Designing a minibinder against a bacterial CENP-V/GFA domain-containing protein

Target sequence: MTKNTGGCFCGAVRYEVSAPLTAVTYCHCSKCRKWHGHVGAYAAVDRDGFRLTAEHGLKWHTVSPTVRRGFCVECGSSVLFDEAPSAKMSICAGTLESPTGIREKAHIYLGSKGDYYDITPGLVEYDTFPGK

Starting binder sequence: GEAKKMADKVEFGLEYYMDFGMYKEEYVEYSKEMLEELPRLIAEDRSPEVEEYKRRYRELLEMYEELVRKYREANS

The predicted pose of the binder on its target:
Amino acid sequence: MTKNTGGCFCGAVRYEVSAPLTAVTYCHCSKCRKWHGHVGAYAAVDRDGFRLTAEHGLKWHTVSPTVRRGFCVECGSSVLFDEAPSAKMSICAGTLESPTGIREKAHIYLGSKGDYYDITPGLVEYDTFPGK
Amino acid sequence: GEAKKMADKVEFGLEYYMDFGMYKEEYVEYSKEMLEELPRLIAEDRSPEVEEYKRRYRELLEMYEELVRKYREANS
């Protein structure tokens, strides 16, 4: 069984992953860029394969009735992205301990990309999401 | 090559639809159109991995059939 660990910068938010992680998807939307200070880089896992092991620093910022972002109040790290009705919990990939065992695969919301950077060629690309 | 890019795109889309419960005719049709092109791209790909591409195509067809089942359940 694949097992990963990770958490925020200071340790007040930590988690375990006991199911396979998806590959990393980059979200270029303006909300992600403003929240993270650059693109959002996400890997996801089935919710029953995700467990918090330290959560005293964890706070949820509610974006809408279906979206919340988990971050650490002590150090400011963005750790989690939780959107219903997704079957998965999304993890900010930079909070995973190395070695992660995963690679980048896709860019979404490229139609809202910032102007200050270029992207790696060769990945799956969408202006918004598949089929749009 | 082009076969790999198409396969990656179809796979990402099918996973996305399943993750978000997007069981609608337009996404079933989009996925079908992409999958119908894949055998031609595989046949044109001269790489030594052709048997792996055939196996991957079969796996994608299974994922597509699951999307179709979910679509039918949601619209019955």

All structures and binding outcomes here were computed predictions, with no experiment behind them.

1. E11D/E15K was predicted to diminish binding relative to the starting design, the first running best. In binder helix 1, Glu11 had formed a salt bridge with target Lys105, which Glu15 only grazed. The candidate could not be placed reliably, but shortening one acid and reversing the charge of the other plausibly made a poorer partner for that lysine.

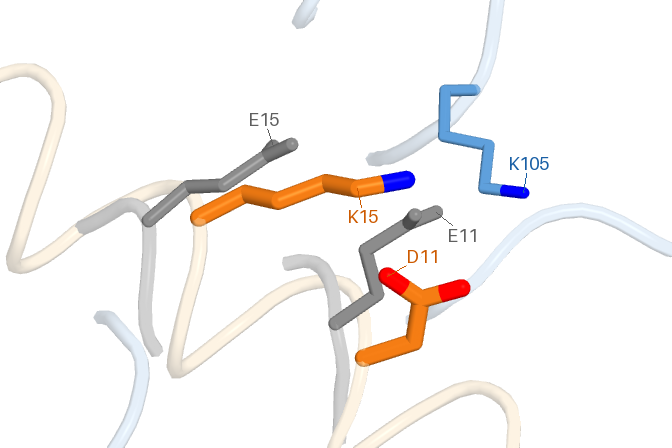
E11D/E15K beside target Lys105, with old side chains in gray, new ones in orange and the target residue in blue. The close-ups each come from a single predicted structure, whose polar contacts are dashed; the description keeps to bonds found in a majority of the models.

2. M22I left the binder less likely to bind, by the model. Its loop residue Met22 had rested against target Phe129, whereas isoleucine met target Ser86. Binder Phe12 also lost target Thr25 and Ile108. A long, flexible methionine may reach the aromatic ring more easily than a shorter, branched side chain.

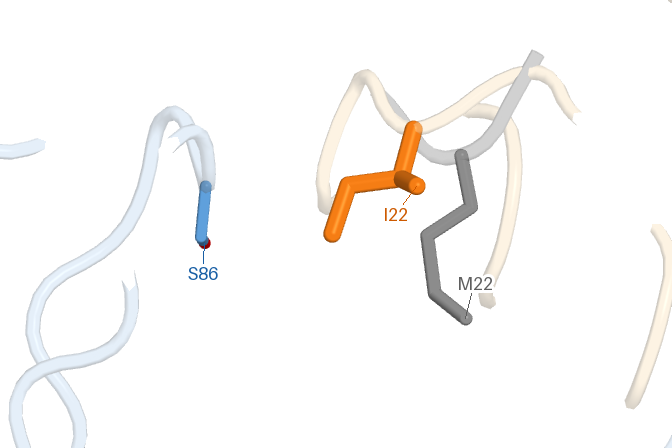
M22I beside target Ser86, with the old binder laid onto the new pose.

3. F20Q was predicted to diminish binding sharply. Phe20, in binder helix 1, had packed against target Glu83 and Ser86. No dependable pose emerged with glutamine, so the loss of the ring's packing surface was only a possible cause.

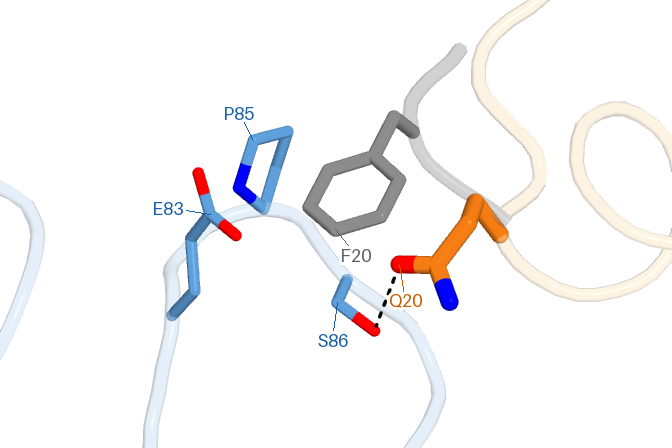
F20Q with target Glu83, Pro85 and Ser86.

4. With D19W/Y27W, the model rated the binder far less likely to bind. Binder Asp19 had made a salt bridge to target Lys88 and a backbone hydrogen bond to Ala87, while Tyr27 in helix 2 lay against target Phe129 and Lys132. The new arrangement was uncertain, and either lost charge or added bulk could have been responsible.

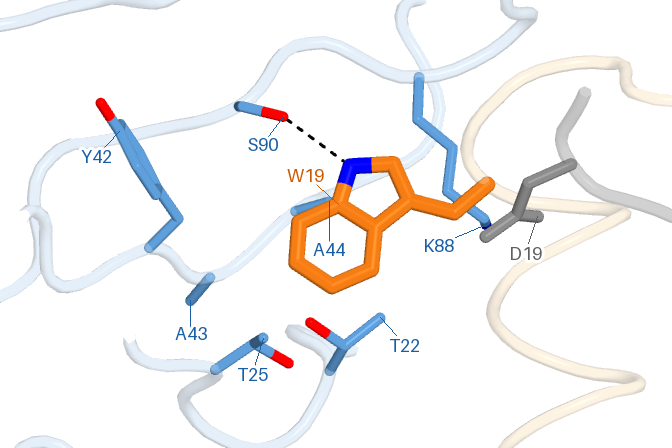
D19W among target residues including Thr25, Tyr42 and Lys88.

5. D8S/K9H diminished predicted binding. In helix 1, His9 kept the packing and backbone hydrogen bond that Lys9 had made with target Tyr126, but lost target Val124. Binder position 8 made only glancing contact before and after. Histidine may have lacked lysine's reach, although the substitutions were not tested separately.

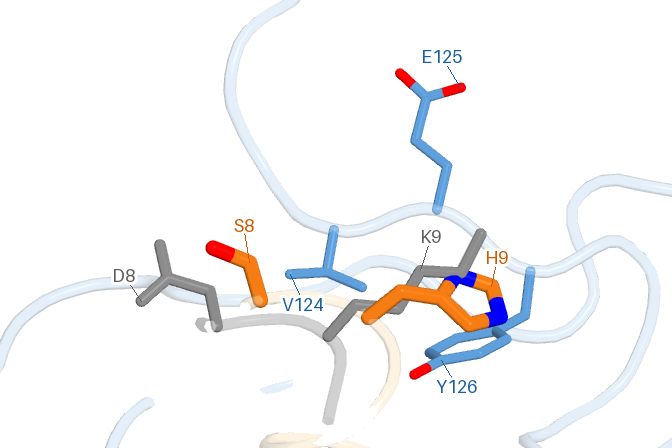
D8S/K9H with target Val124, Glu125 and Tyr126.

6. The E11R/Y27V candidate was much less likely to bind, by the model, and had no trustworthy pose. Arginine put a positive charge where binder Glu11 had paired with target Lys105. Valine removed the binder ring that had covered target Phe129 and Lys132. Repulsion, lost packing or both could have accounted for the drop.

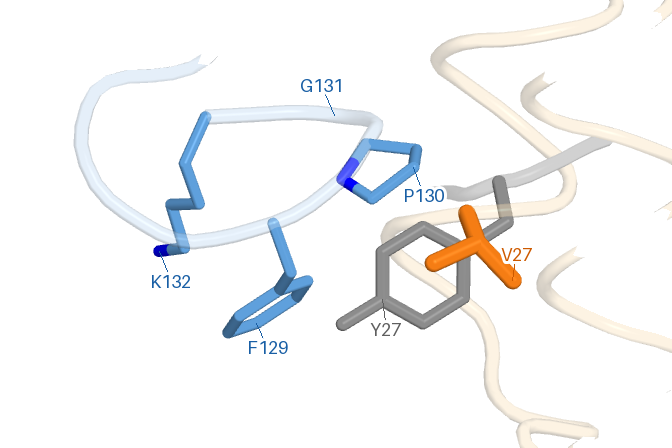
Y27V with target Phe129, Pro130, Gly131 and Lys132.

7. D19L/E26W was predicted to diminish binding greatly. Binder Asp19 had paired with target Lys88, and Glu26 in helix 2 with target Lys132. Neither leucine nor tryptophan can form a salt bridge, which suggested a cost in charge pairing, though the model could not settle on a complex.

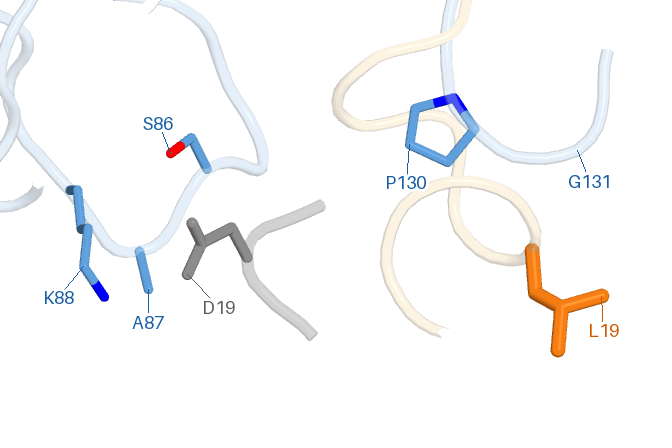
D19L near target Ser86, Ala87 and Lys88, with the variant laid onto the earlier design's pose.

8. E15K/F20W made binding less likely, by the model. Lysine reversed a binder charge near target Lys105, and tryptophan enlarged the binder ring that had touched target Glu83 and Ser86. Without a reliable pose, charge repulsion and poor fit could not be told apart.

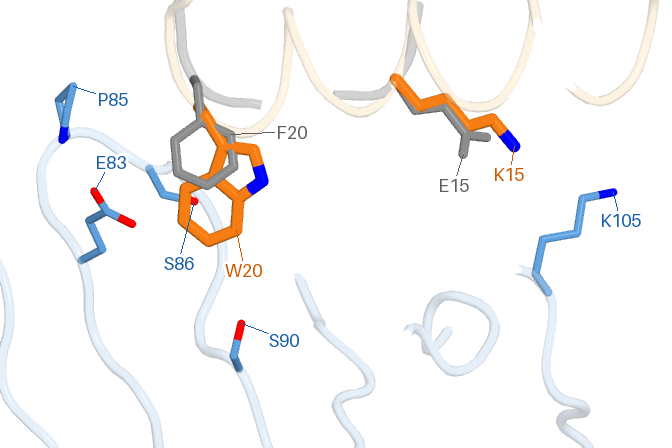
E15K/F20W with target residues including Glu83, Ser86 and Lys105.

9. Predicted binding diminished steeply with E11D/E26G, and the binder's placement was unresolved. Aspartate shortened the side chain that had reached target Lys105, while glycine removed the partner of target Lys132. Glycine also tends to destabilize helices, so binder helix 2 itself may have suffered.

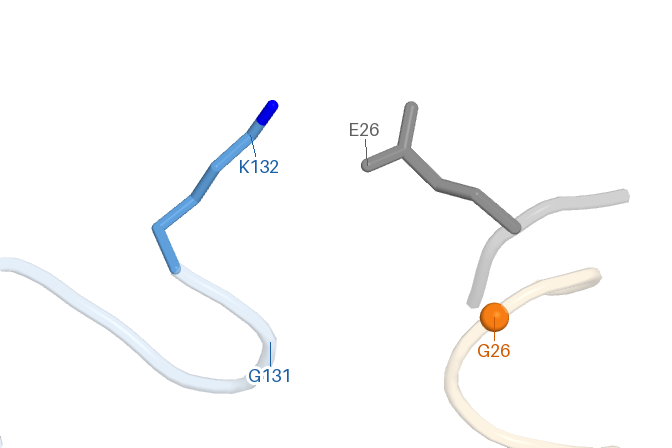
E26G near target Gly131 and Lys132, with the variant laid onto the earlier design's pose.

10. K9W/F12W gave a candidate far less likely to bind, by the model. Binder Phe12 had nestled among target Thr25, Ala106, Ile108, Tyr126 and Pro130, with binder Lys9 alongside on target Val124 and Tyr126. The tryptophans may have overcrowded this largely nonpolar patch, but there was no credible pose to confirm it.

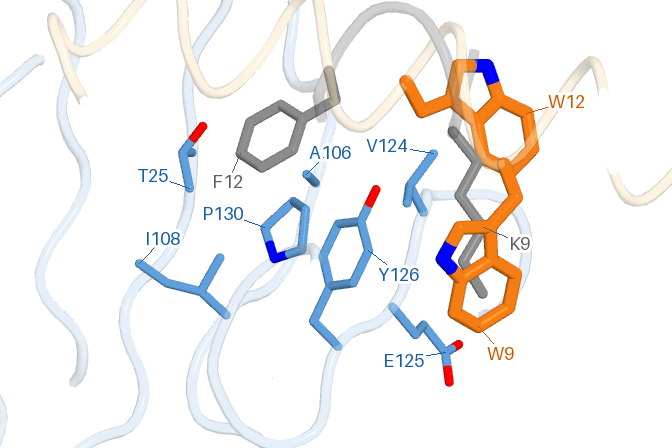
K9W/F12W with target residues including Ile108, Val124, Tyr126 and Pro130.

11. Y16W/F20R was predicted to boost binding and became the running best. Binder Tyr16 had lain against target Phe129 and Pro130, whereas Trp16 spanned target Thr25 and Phe129. Binder Arg20 packed against target Ser86 and Lys88, and took over from binder Asp19 the backbone hydrogen bond to target Ala87. A broader ring and a flexible, charged side chain beside a polar loop may both have helped.

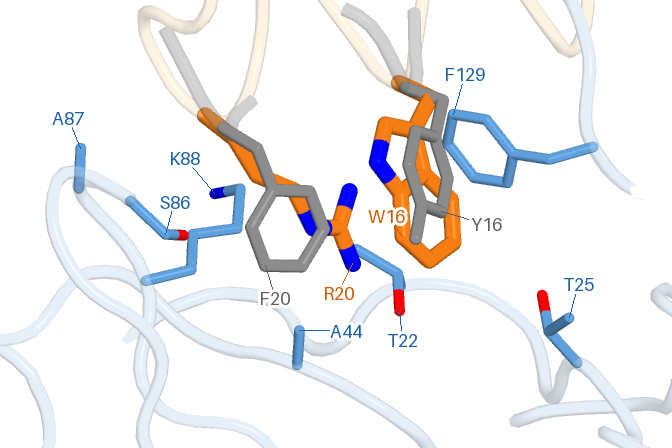
Y16W/F20R with target Thr25, Ser86, Ala87, Lys88 and Phe129, the old binder laid onto the new pose.

12. R20W made the new running best less likely to bind, by the model. Tryptophan leaned on target Glu83 and Ser86, as phenylalanine had, giving up the packing with target Lys88 and the backbone bond to Ala87. Gains elsewhere, such as binder Trp16 reaching target Ile108, did not compensate. This polar site appeared to suit arginine better than a bulky ring.

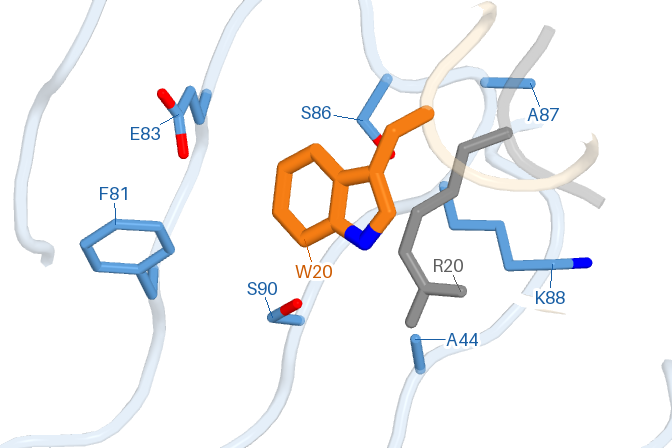
R20W with target residues including Glu83, Ser86, Ala87 and Lys88.

13. G13A boosted predicted binding and was carried forward. Gly13 in helix 1 had only brushed target Tyr126 and Pro130, but alanine's methyl group settled against the proline. Binder Phe12 regained target Ile108, and binder Asp8 and Glu11 engaged target Lys105. Alanine probably filled a small gap, and may also have steadied the helix.

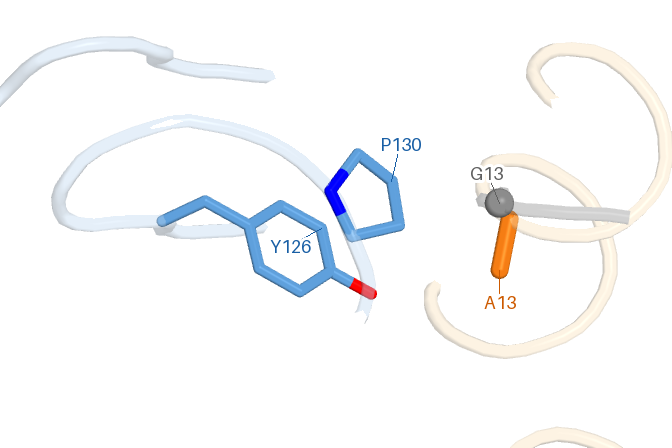
G13A with target Tyr126 and Pro130.

14. The model found Y17W/E26I much less likely to bind. Binder Trp17 preserved tyrosine's packing on target Pro130 and the hydrogen bond to its backbone, and also reached target Phe129. However, binder Met22 and Tyr27 lost that ring, and Ile26 gave up the salt bridge to target Lys132. Tryptophan may have displaced its neighbors, or the missing acid may have mattered more.

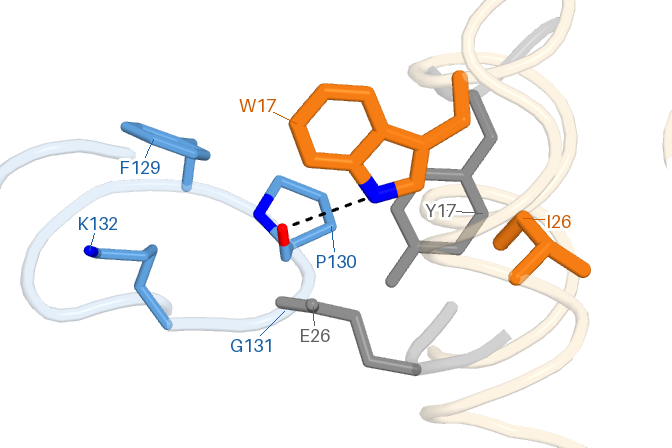
Y17W/E26I with target Phe129, Pro130, Gly131 and Lys132.

15. D8F strongly diminished predicted binding. In the running best, Asp8 of helix 1 packed against target Lys105, whereas phenylalanine merely skimmed that lysine and target Val124. Binder Tyr30 also lost its packing with target Tyr126. The substitution seemed to trade an acid near a positive charge for a poorly buried hydrophobic ring.

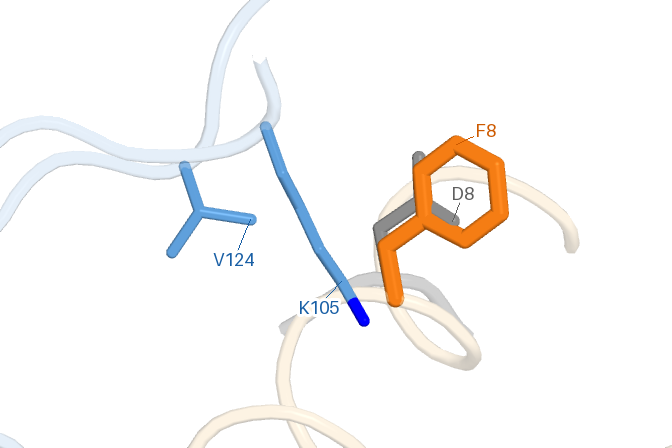
D8F with target Lys105 and Val124.

16. E15K/R20M was less likely to bind, according to the model. Binder Arg20 by now formed a salt bridge with target Glu83. In a shifted pose, Met20 instead touched target Lys88 and bonded through its backbone to Ala87. Binder position 15 had no stable contact before or after, so the lost bridge was the more visible explanation, although the charge reversal could have contributed.

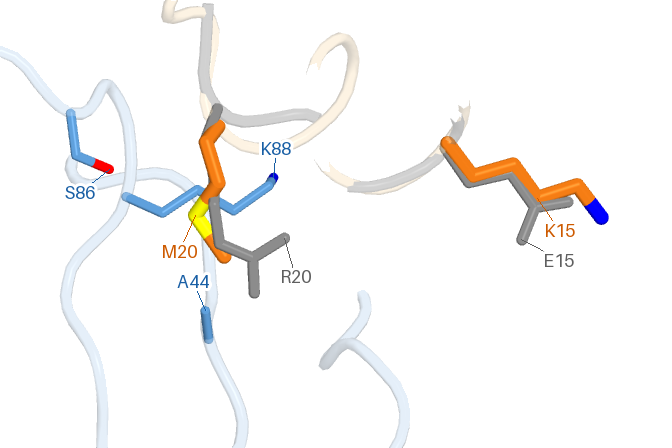
E15K/R20M with target Ala44, Ser86 and Lys88, the old binder laid onto the new pose.

17. D19L alone was predicted to diminish binding. Leucine still lay against target Lys88 but could not keep aspartate's salt bridge, and its backbone hydrogen bond went to target Ser86 instead of Ala87. Nonpolar contact with the lysine apparently did not replace pairing with its charge.

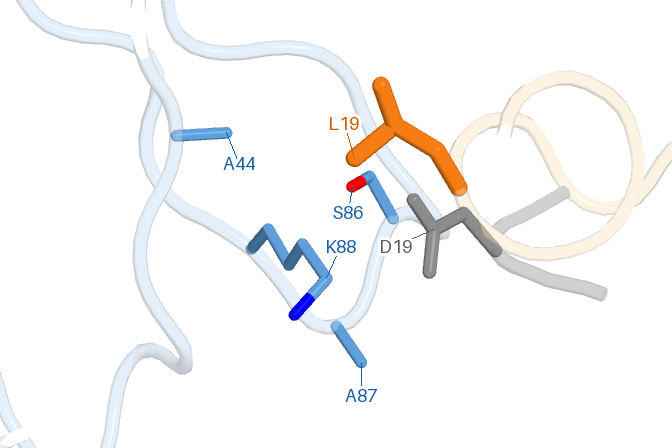
D19L with target Ala44, Ser86, Ala87 and Lys88.

18. M6K/P48S was more likely to bind, by the model, and became the running best. Neither binder position 6 in helix 1 nor position 48 in a loop held a lasting target contact, before or after. Elsewhere, binder Lys9 gained a hydrogen bond to the backbone of target Glu125, binder Phe12 added target Lys105 and Val124, and binder Arg56 no longer sat near the like-charged Lys105. Any effect was presumably indirect, and the contacts did not reveal which substitution caused it.

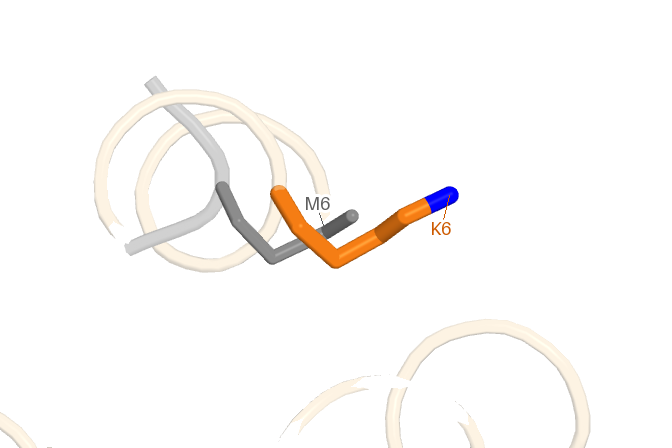
M6K, with no target residue close enough to be drawn.

19. F12H/Y30M was predicted to diminish binding severely. Binder His12 hydrogen-bonded to target Thr25 but lacked phenylalanine's packing with target Ile108 and Val124. In helix 2, Met30 kept only target Gly131, losing tyrosine's hydrogen bond to target Tyr126 and its packing there and on Pro130. Both substitutions thinned the nonpolar contact, and either could have driven the result.

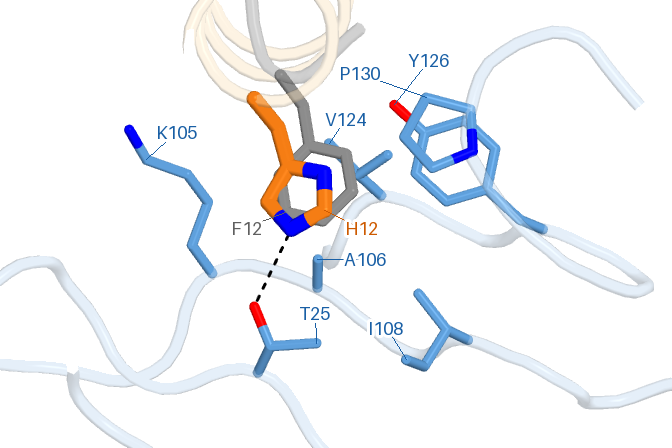
F12H with target residues including Thr25, Ile108, Val124 and Tyr126.

The overall best was candidate 18, which carried M6K/G13A/Y16W/F20R/P48S. By the model, it was far more likely to bind than the starting design, and its interface was predicted with confidence.

Final binder sequence: GEAKKKADKVEFALEWYMDRGMYKEEYVEYSKEMLEELPRLIAEDRSSEVEEYKRRYRELLEMYEELVRKYREANS

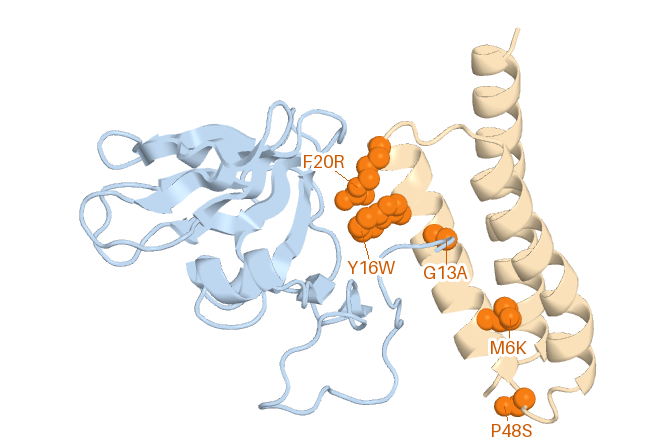
The whole final complex, with the target in pale blue, the binder in pale orange and the side chains that differ from the start as orange spheres.

The predictions favored an aromatic center on binder helix 1. Phe12 occupied the patch around target Ala106, Ile108, Val124 and Tyr126, while a small Ala13 fitted against target Pro130. Binder Trp16 covered target Ile108, Phe129 and Pro130, and binder Tyr17 hydrogen-bonded to the target backbone at Pro130 and Gly131. From the binder's loop and helix 2, a flexible Met22 and an aromatic Tyr27 met target Phe129, and Tyr30 offered both a ring and a hydrogen bond to target Tyr126.

Around this center, the predictions favored complementary charges: binder Asp19 for target Lys88, binder Arg20 for target Glu83, and binder acids at positions 8, 11 and 15 near target Lys105, with Glu15 making the final salt bridge. Binder Lys9 supplied a long hydrogen-bond donor for the backbone of target Glu125.

The model disfavored candidates that replaced those acids with hydrophobic or positive residues, put isoleucine at binder position 22, or placed tryptophan at positions 9, 12, 17, 19, 20, 26 or 27. Many of these substitutions came in pairs, so the clearest predicted preferences were those tested singly: aspartate over phenylalanine at 8, alanine over glycine at 13, aspartate over leucine at 19, arginine over tryptophan and phenylalanine over glutamine at 20, and methionine over isoleucine at 22.